Student: This site on fructosamine kinase from Dermacoccaceae mixes greasy side chains with charges of both signs and exposed backbone. How can an 81-residue minibinder cover the greasy parts while satisfying polar groups that would otherwise face water?

The target is: MPTSGSTSTDTELLARYAVPELLELGAGAAVRATGSGVRSYLADGRGVAWHVPDTLSGRAAIDAELSAQRVTGSLARRAGSTDPAVVWPRWIQCEVTAKLLGLPVLSWLGWPGLIVPGDLARQVRVAFVPVRDVLVCCGLRAQH

The starting binder is: MFGFLDYDKLSFSQRYALGVLKKHLLKNEGRKFYQQRQKIEIFLDALDEVKERVKDPEKIKKIIEAFKKVYDHIFGGDDNN

The predicted pose of the binder on its target:
Amino acid sequence: MPTSGSTSTDTELLARYAVPELLELGAGAAVRATGSGVRSYLADGRGVAWHVPDTLSGRAAIDAELSAQRVTGSLARRAGSTDPAVVWPRWIQCEVTAKLLGLPVLSWLGWPGLIVPGDLARQVRVAFVPVRDVLVCCGLRAQH
Amino acid sequence: MFGFLDYDKLSFSQRYALGVLKKHLLKNEGRKFYQQRQKIEIFLDALDEVKERVKDPEKIKKIIEAFKKVYDHIFGGDDNN
């Protein structure tokens, strides 16, 4: 626990806010119109918006995938698995980490297994939230 | 050809890889993408084809650098994914 104030850790903040009740899933156009800057879109044209408090939105990101979606050959080769339950959590964590840390696109292509390297993984905190047929990764960039 | 790149400064393997990438981008011309992963998969497919001929990890690193420039040029202003 913090000893000098009433601020919550990122783990505590994710436990509070990375919940299905704050994750709006709907048509992509409706999600785009919500005004939330913390959004992600799905291959089927739906989107997800994370209605995180404004105080967190500047260091928050999400990414999402259809949880049972088949894994493409190129992703399976990089992950070393065709299992959606293995690949999609890894993929959306890579994407969230890259969004939060400002990493150039494609920079995670060289990460073995599509696993975020430890030094980068420690700079973010993530939680995985299933919402109907969608798996969402919610992330906060560590304050430094 | 990607006119925003200085081909005189590209290695032979980078030029080869960009030719492969062009083929994959043309196969997807006109396609709507709802999410960034779909755009990235075009580049992953191209890289897999390149890796059939190019095995040197240092050459692959340089090819990925060239691919990043193309991605940023084509998709860098897109914020709907």

Tutor: We can compare each design with the parent sequence, the best one so far. All structures and binding outcomes here are computational estimates, and none has been measured.

Student: The binder's D72, in helix 3, only grazes the target's V105. What happens to binding with D to G at position 72?

Tutor: Predicted binding falls sharply, and no reliable bound arrangement emerges. So slight a contact hardly explains that, but glycine may destabilize the helix.

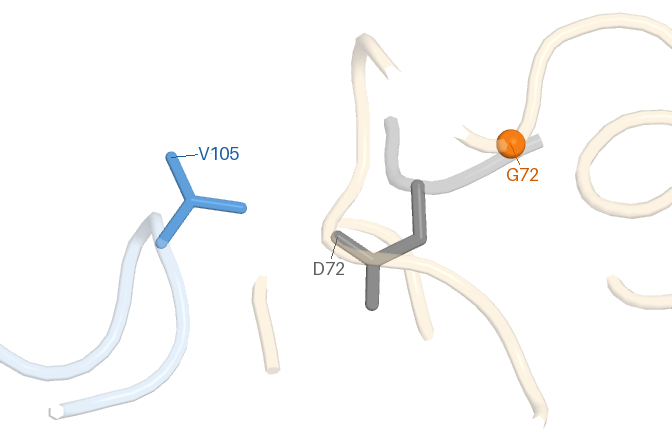
D to G at position 72 near target V105, with the old side chain gray, the new residue orange and the target blue. Dashes in these pictures mark polar contacts in a single prediction; the description keeps to bonds found in a majority of the models.

Student: The binder's loop residue Q35 lies against target Y41, L42 and A43, hydrogen bonding to E65 and the backbone of Y41 and A43. Q to M at position 35: keep or toss?

Tutor: Toss; predicted binding worsens. Methionine still touches L42 and A43 but makes none of those hydrogen bonds, a likely cause. Binder Y34 and Q38 also lose contacts.

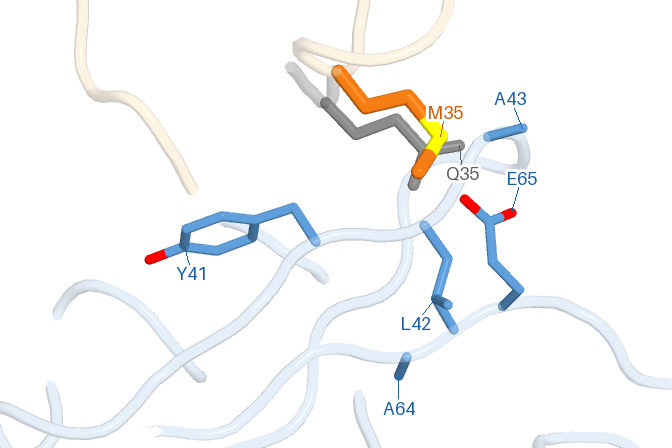
Q to M at position 35, with target Y41, L42, A43 and E65.

Student: In helix 2, binder L44 rests against target R78 and L109. Is binding enhanced by L to Q at position 44?

Tutor: No, it is predicted to be greatly diminished. The design has no dependable docking position, so there are no new contacts to explain the loss.

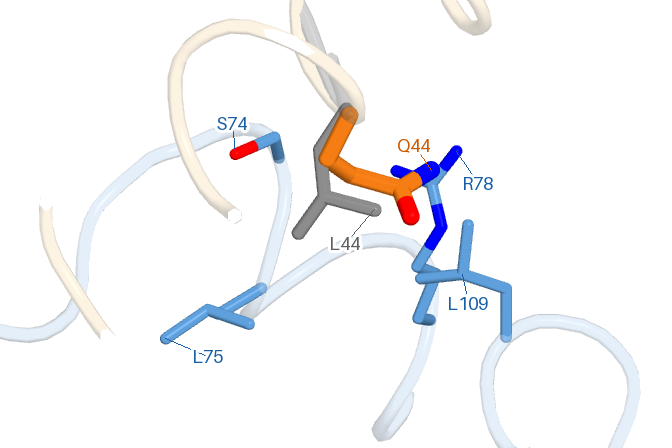
L to Q at position 44, with target S74, L75, R78 and L109.

Student: Binder G77 sits in a loop without lasting target contact. Is G to N at position 77 neutral for binding?

Tutor: No, it is predicted to be beneficial, and it enters the parent sequence. N77 makes no lasting contact either, but binder N80 now meets target Y41. Replacing a flexible glycine may help settle the tail.

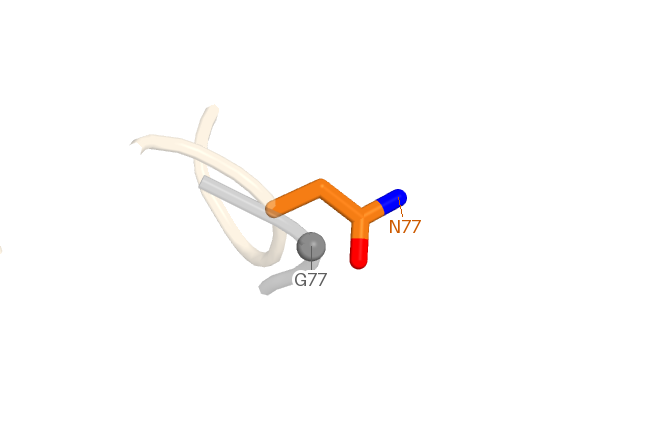
G to N at position 77, with no target residue close enough to draw.

Student: Binder R37, in helix 2, lies against target E65, L75, W88 and W91, with a salt bridge to E65 and a hydrogen bond to Q69. Is R to P at position 37 worth synthesizing for tighter binding?

Tutor: No, it is expected to bind far worse, with no credible complex. Proline removes the long, charged side chain and probably disturbs the helix too.

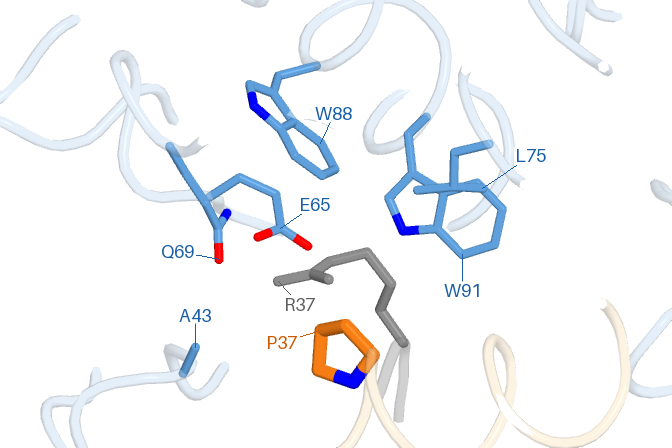
R to P at position 37, with target E65, Q69, W88 and W91.

Student: The binder's tail residue N80 touches target Y41. What does N to D at position 80 do to binding?

Tutor: Predicted binding stays put, and the parent sequence keeps N80. Aspartate only brushes Y41, suggesting that this contact contributes little.

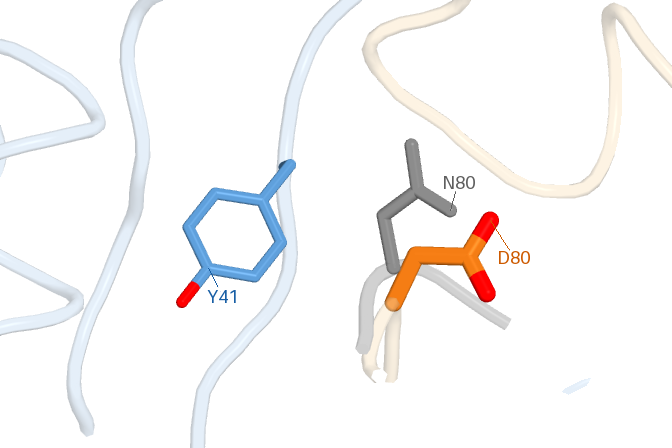
N to D at position 80, beside target Y41.

Student: Binder Q35 still hydrogen bonds to target E65 and the backbone of Y41 and A43, and touches L42 and A43. Keep or toss Q to N at position 35?

Tutor: Keep; predicted binding improves, making this the parent sequence. N35 retains the Y41 backbone bond and lies against Y41 and L42, giving up A43 and E65. The shorter amide may fit this strand more comfortably, despite making fewer hydrogen bonds.

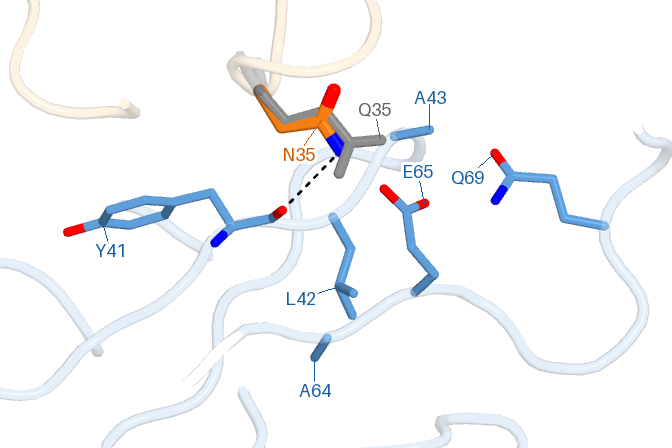
Q to N at position 35, with target Y41, L42, A43 and E65.

Student: Binder Y71, in helix 3, leans on target V105. Does Y to V at position 71 enhance binding?

Tutor: No, modelled binding is diminished. Valine touches V105 and L106, and some contacts appear elsewhere, but binder I40 loses both those residues and binder Q36 loses its bond to target E95. The smaller side chain may shift how the helices sit.

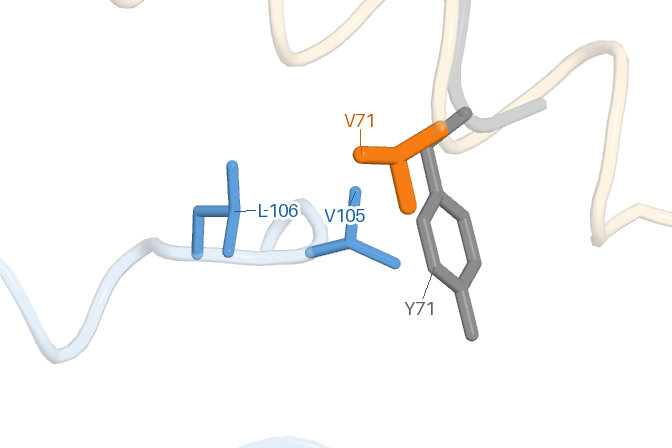
Y to V at position 71, with target V105 and L106.

Student: Binder N35 bonds to the target's Y41 backbone and touches Y41 and L42. Is N to Y at position 35 a neutral mutation?

Tutor: No, it is predicted to be severely detrimental, leaving no trustworthy bound structure. The ring is probably too bulky to take the small amide's place.

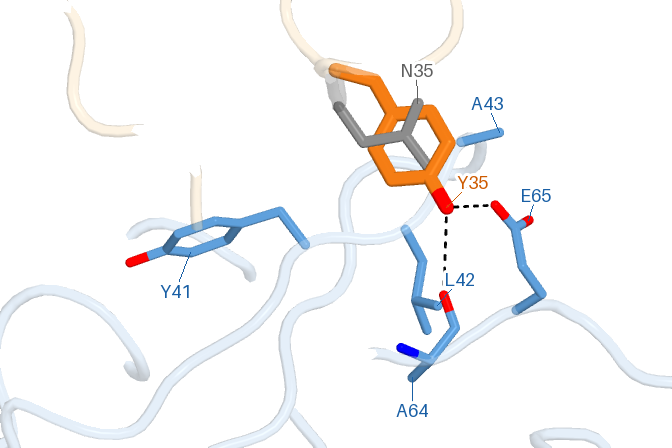
N to Y at position 35, with target Y41, L42, A43 and E65.

Student: In helix 3, binder I64 scarcely reaches target L106. Is I to M at position 64 worth making for tighter binding?

Tutor: Yes, likely worth it: predicted binding improves, and the mutation joins the parent sequence. M64 settles against L106, plausibly because its longer, flexible side chain reaches a nonpolar surface that branched isoleucine nearly misses.

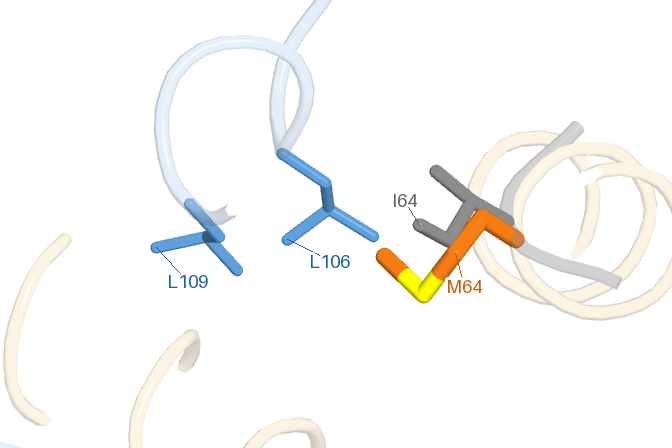
I to M at position 64, with target L106 and L109.

Student: Binder N35 now contacts just target Y41, keeping the backbone bond. What happens with N to R at position 35?

Tutor: Computed binding decreases steeply, and no convincing complex forms. A long, charged side chain probably cannot reproduce asparagine's close approach to the strand.

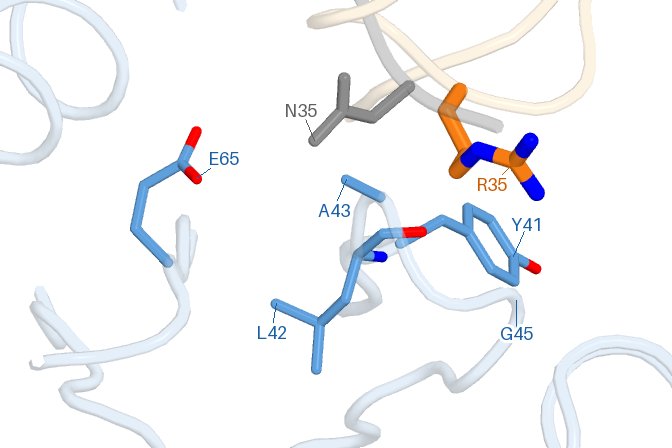
N to R at position 35, with target Y41, L42, A43 and E65.

Student: In the binder's tail, D79 lies against target R32 and forms a salt bridge with it. D to Y at position 79: keep or toss?

Tutor: Toss; binding is expected to worsen. Tyrosine instead meets target K99 and bonds to the backbone of target L103, while binder N80 leaves target Y41. The new contacts apparently fail to repay the lost charge pair.

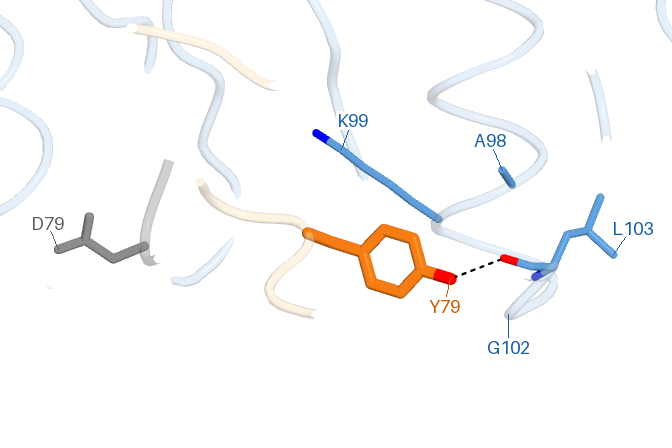
D to Y at position 79, with target A98, K99, G102 and L103.

Student: Binder I40, in helix 2, nestles among target W91, V105, L106, W108 and L109. Is binding enhanced by I to R at position 40?

Tutor: No, predicted binding is much diminished. Arginine keeps W91, L106 and W108 and gains a salt bridge to target E95, but loses V105 and L109, and binder Q36 loses its E95 bond. Burying a charge in this greasy patch probably costs more than the bridge returns.

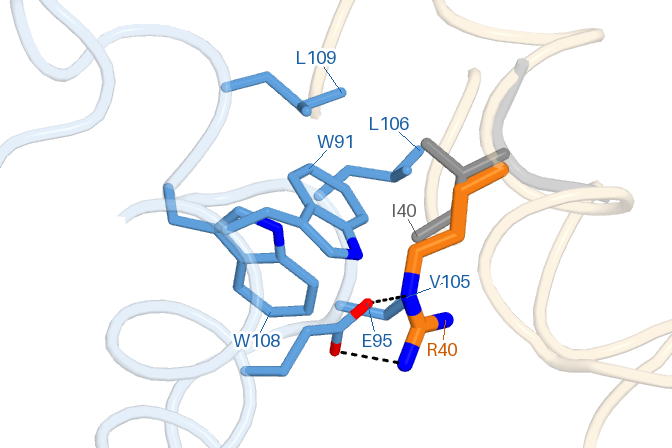
I to R at position 40, with target W91, E95, V105, L106, W108 and L109.

Student: Binder L44 now touches target L75, R78 and L109. Is L to E at position 44 neutral?

Tutor: Yes, neutral in the prediction, so leucine stays. Glutamate keeps R78 and L109, perhaps using its carbon stem while the nearby arginine eases its charge. Elsewhere binder N35 and Q38 gain contacts, while binder R37 loses its salt bridge and hydrogen bond.

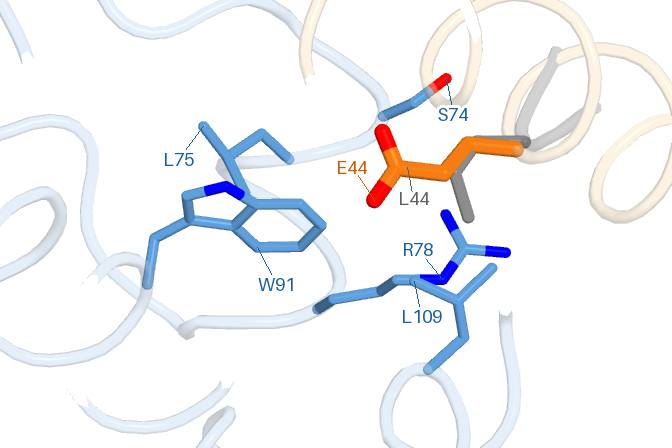
L to E at position 44, with target L75, R78 and L109.

Student: Binder R37 lies against target E65, W88 and W91, pairing with E65 and bonding to Q69. Is R to K at position 37 worth synthesizing?

Tutor: No, it is predicted to bind worse. Lysine keeps the packing and the Q69 bond but loses the salt bridge. Arginine's broad, flat tip probably suits this spot better, though the bridge may not be the whole reason, since the previous design loses it without a net penalty.

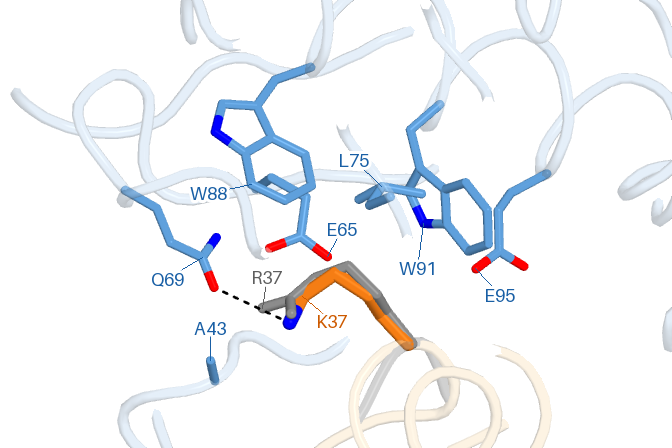
R to K at position 37, with target E65, Q69, W88 and W91.

Student: Binder D48, in helix 2, forms salt bridges with target R77 and R78. How does binding respond to D to A at position 48?

Tutor: Modelled binding holds steady, and D48 stays. Alanine only skims target S74 and R77. These bridges may be worth little because water competes for the charges, or alanine's preference for helices may compensate.

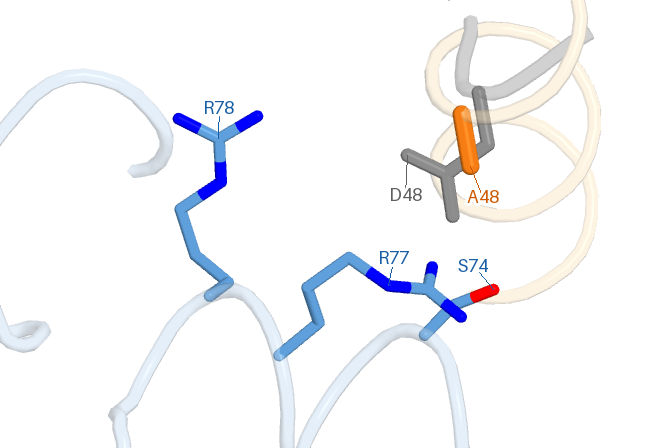
D to A at position 48, with target S74, R77 and R78.

Student: With binder L44 against target L75, R78 and L109, is L to H at position 44 one to keep or toss?

Tutor: Toss; computed binding worsens. Histidine touches target S74, R78, W91 and L109 and hydrogen bonds to R78. However, binder I40 loses target L109 and binder E41 loses target T72, so the rigid ring may displace its neighbours.

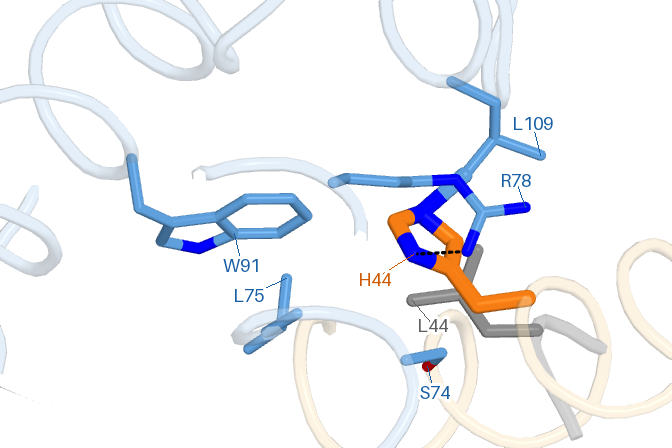
L to H at position 44, with target S74, R78, W91 and L109.

Student: Binder R37 still engages target E65, Q69, W88 and W91. In this parent sequence, does R to P at position 37 enhance binding?

Tutor: No, predicted binding is again greatly diminished. Proline touches E65, W88 and W91 without the salt bridge or hydrogen bond, and binder N35 trades target Y41 for other contacts. The damage seems to spread into the adjoining loop.

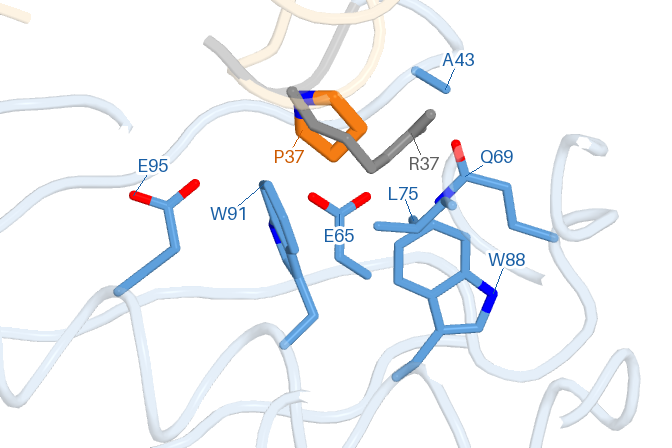
R to P at position 37, with target E65, Q69, W88 and W91.

Student: Given binder L44's contacts with target L75, R78 and L109, is L to N at position 44 neutral?

Tutor: Yes, predicted binding is about the same, and leucine remains. Asparagine touches target S74, R78 and L109, hydrogen bonding to R78 and the S74 backbone. Those bonds may offset the lost L75 contact.

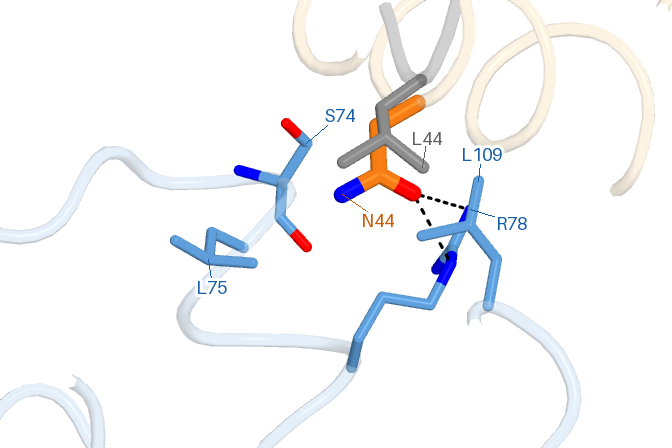
L to N at position 44, with target S74, L75, R78 and L109.

Student: Which design comes out best overall?

Tutor: The one combining G to N at position 77, Q to N at position 35 and I to M at position 64. It is predicted to bind far better than the start, with a confidently modelled interface.

Its sequence is: MFGFLDYDKLSFSQRYALGVLKKHLLKNEGRKFYNQRQKIEIFLDALDEVKERVKDPEKIKKIMEAFKKVYDHIFGNDDNN

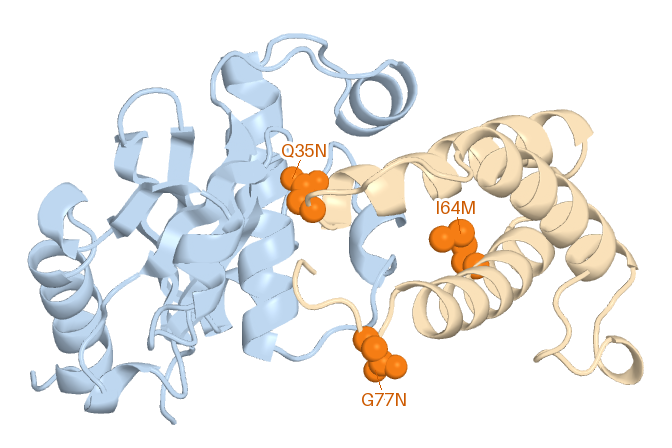
The final complex, with the target pale blue, the binder pale orange and the side chains that differ from the start as orange spheres.

Student: So what does this target want from a binder?

Tutor: The predictions favor an interface built on the binder's helix 2, with nonpolar I40 in the patch around target W91 and W108, and R37 beside target E65, W88 and W91. From helix 3, they favor M64 reaching target L106 and Y71 against target V105. In the binder's loops, they prefer a small amide at 35 for the target's Y41 backbone, aspartate at 79 for target R32, and asparagine over glycine at 77.

Binder positions 48 and 80 tolerate the mutations tried. Position 44 accepts leucine, glutamate or asparagine, but histidine does worse, and glutamine does far worse in the starting sequence, so no simple polarity rule fits. The predictions argue against proline or lysine at 37, arginine at 40, long or bulky side chains at 35, and glycine within the helix at 72.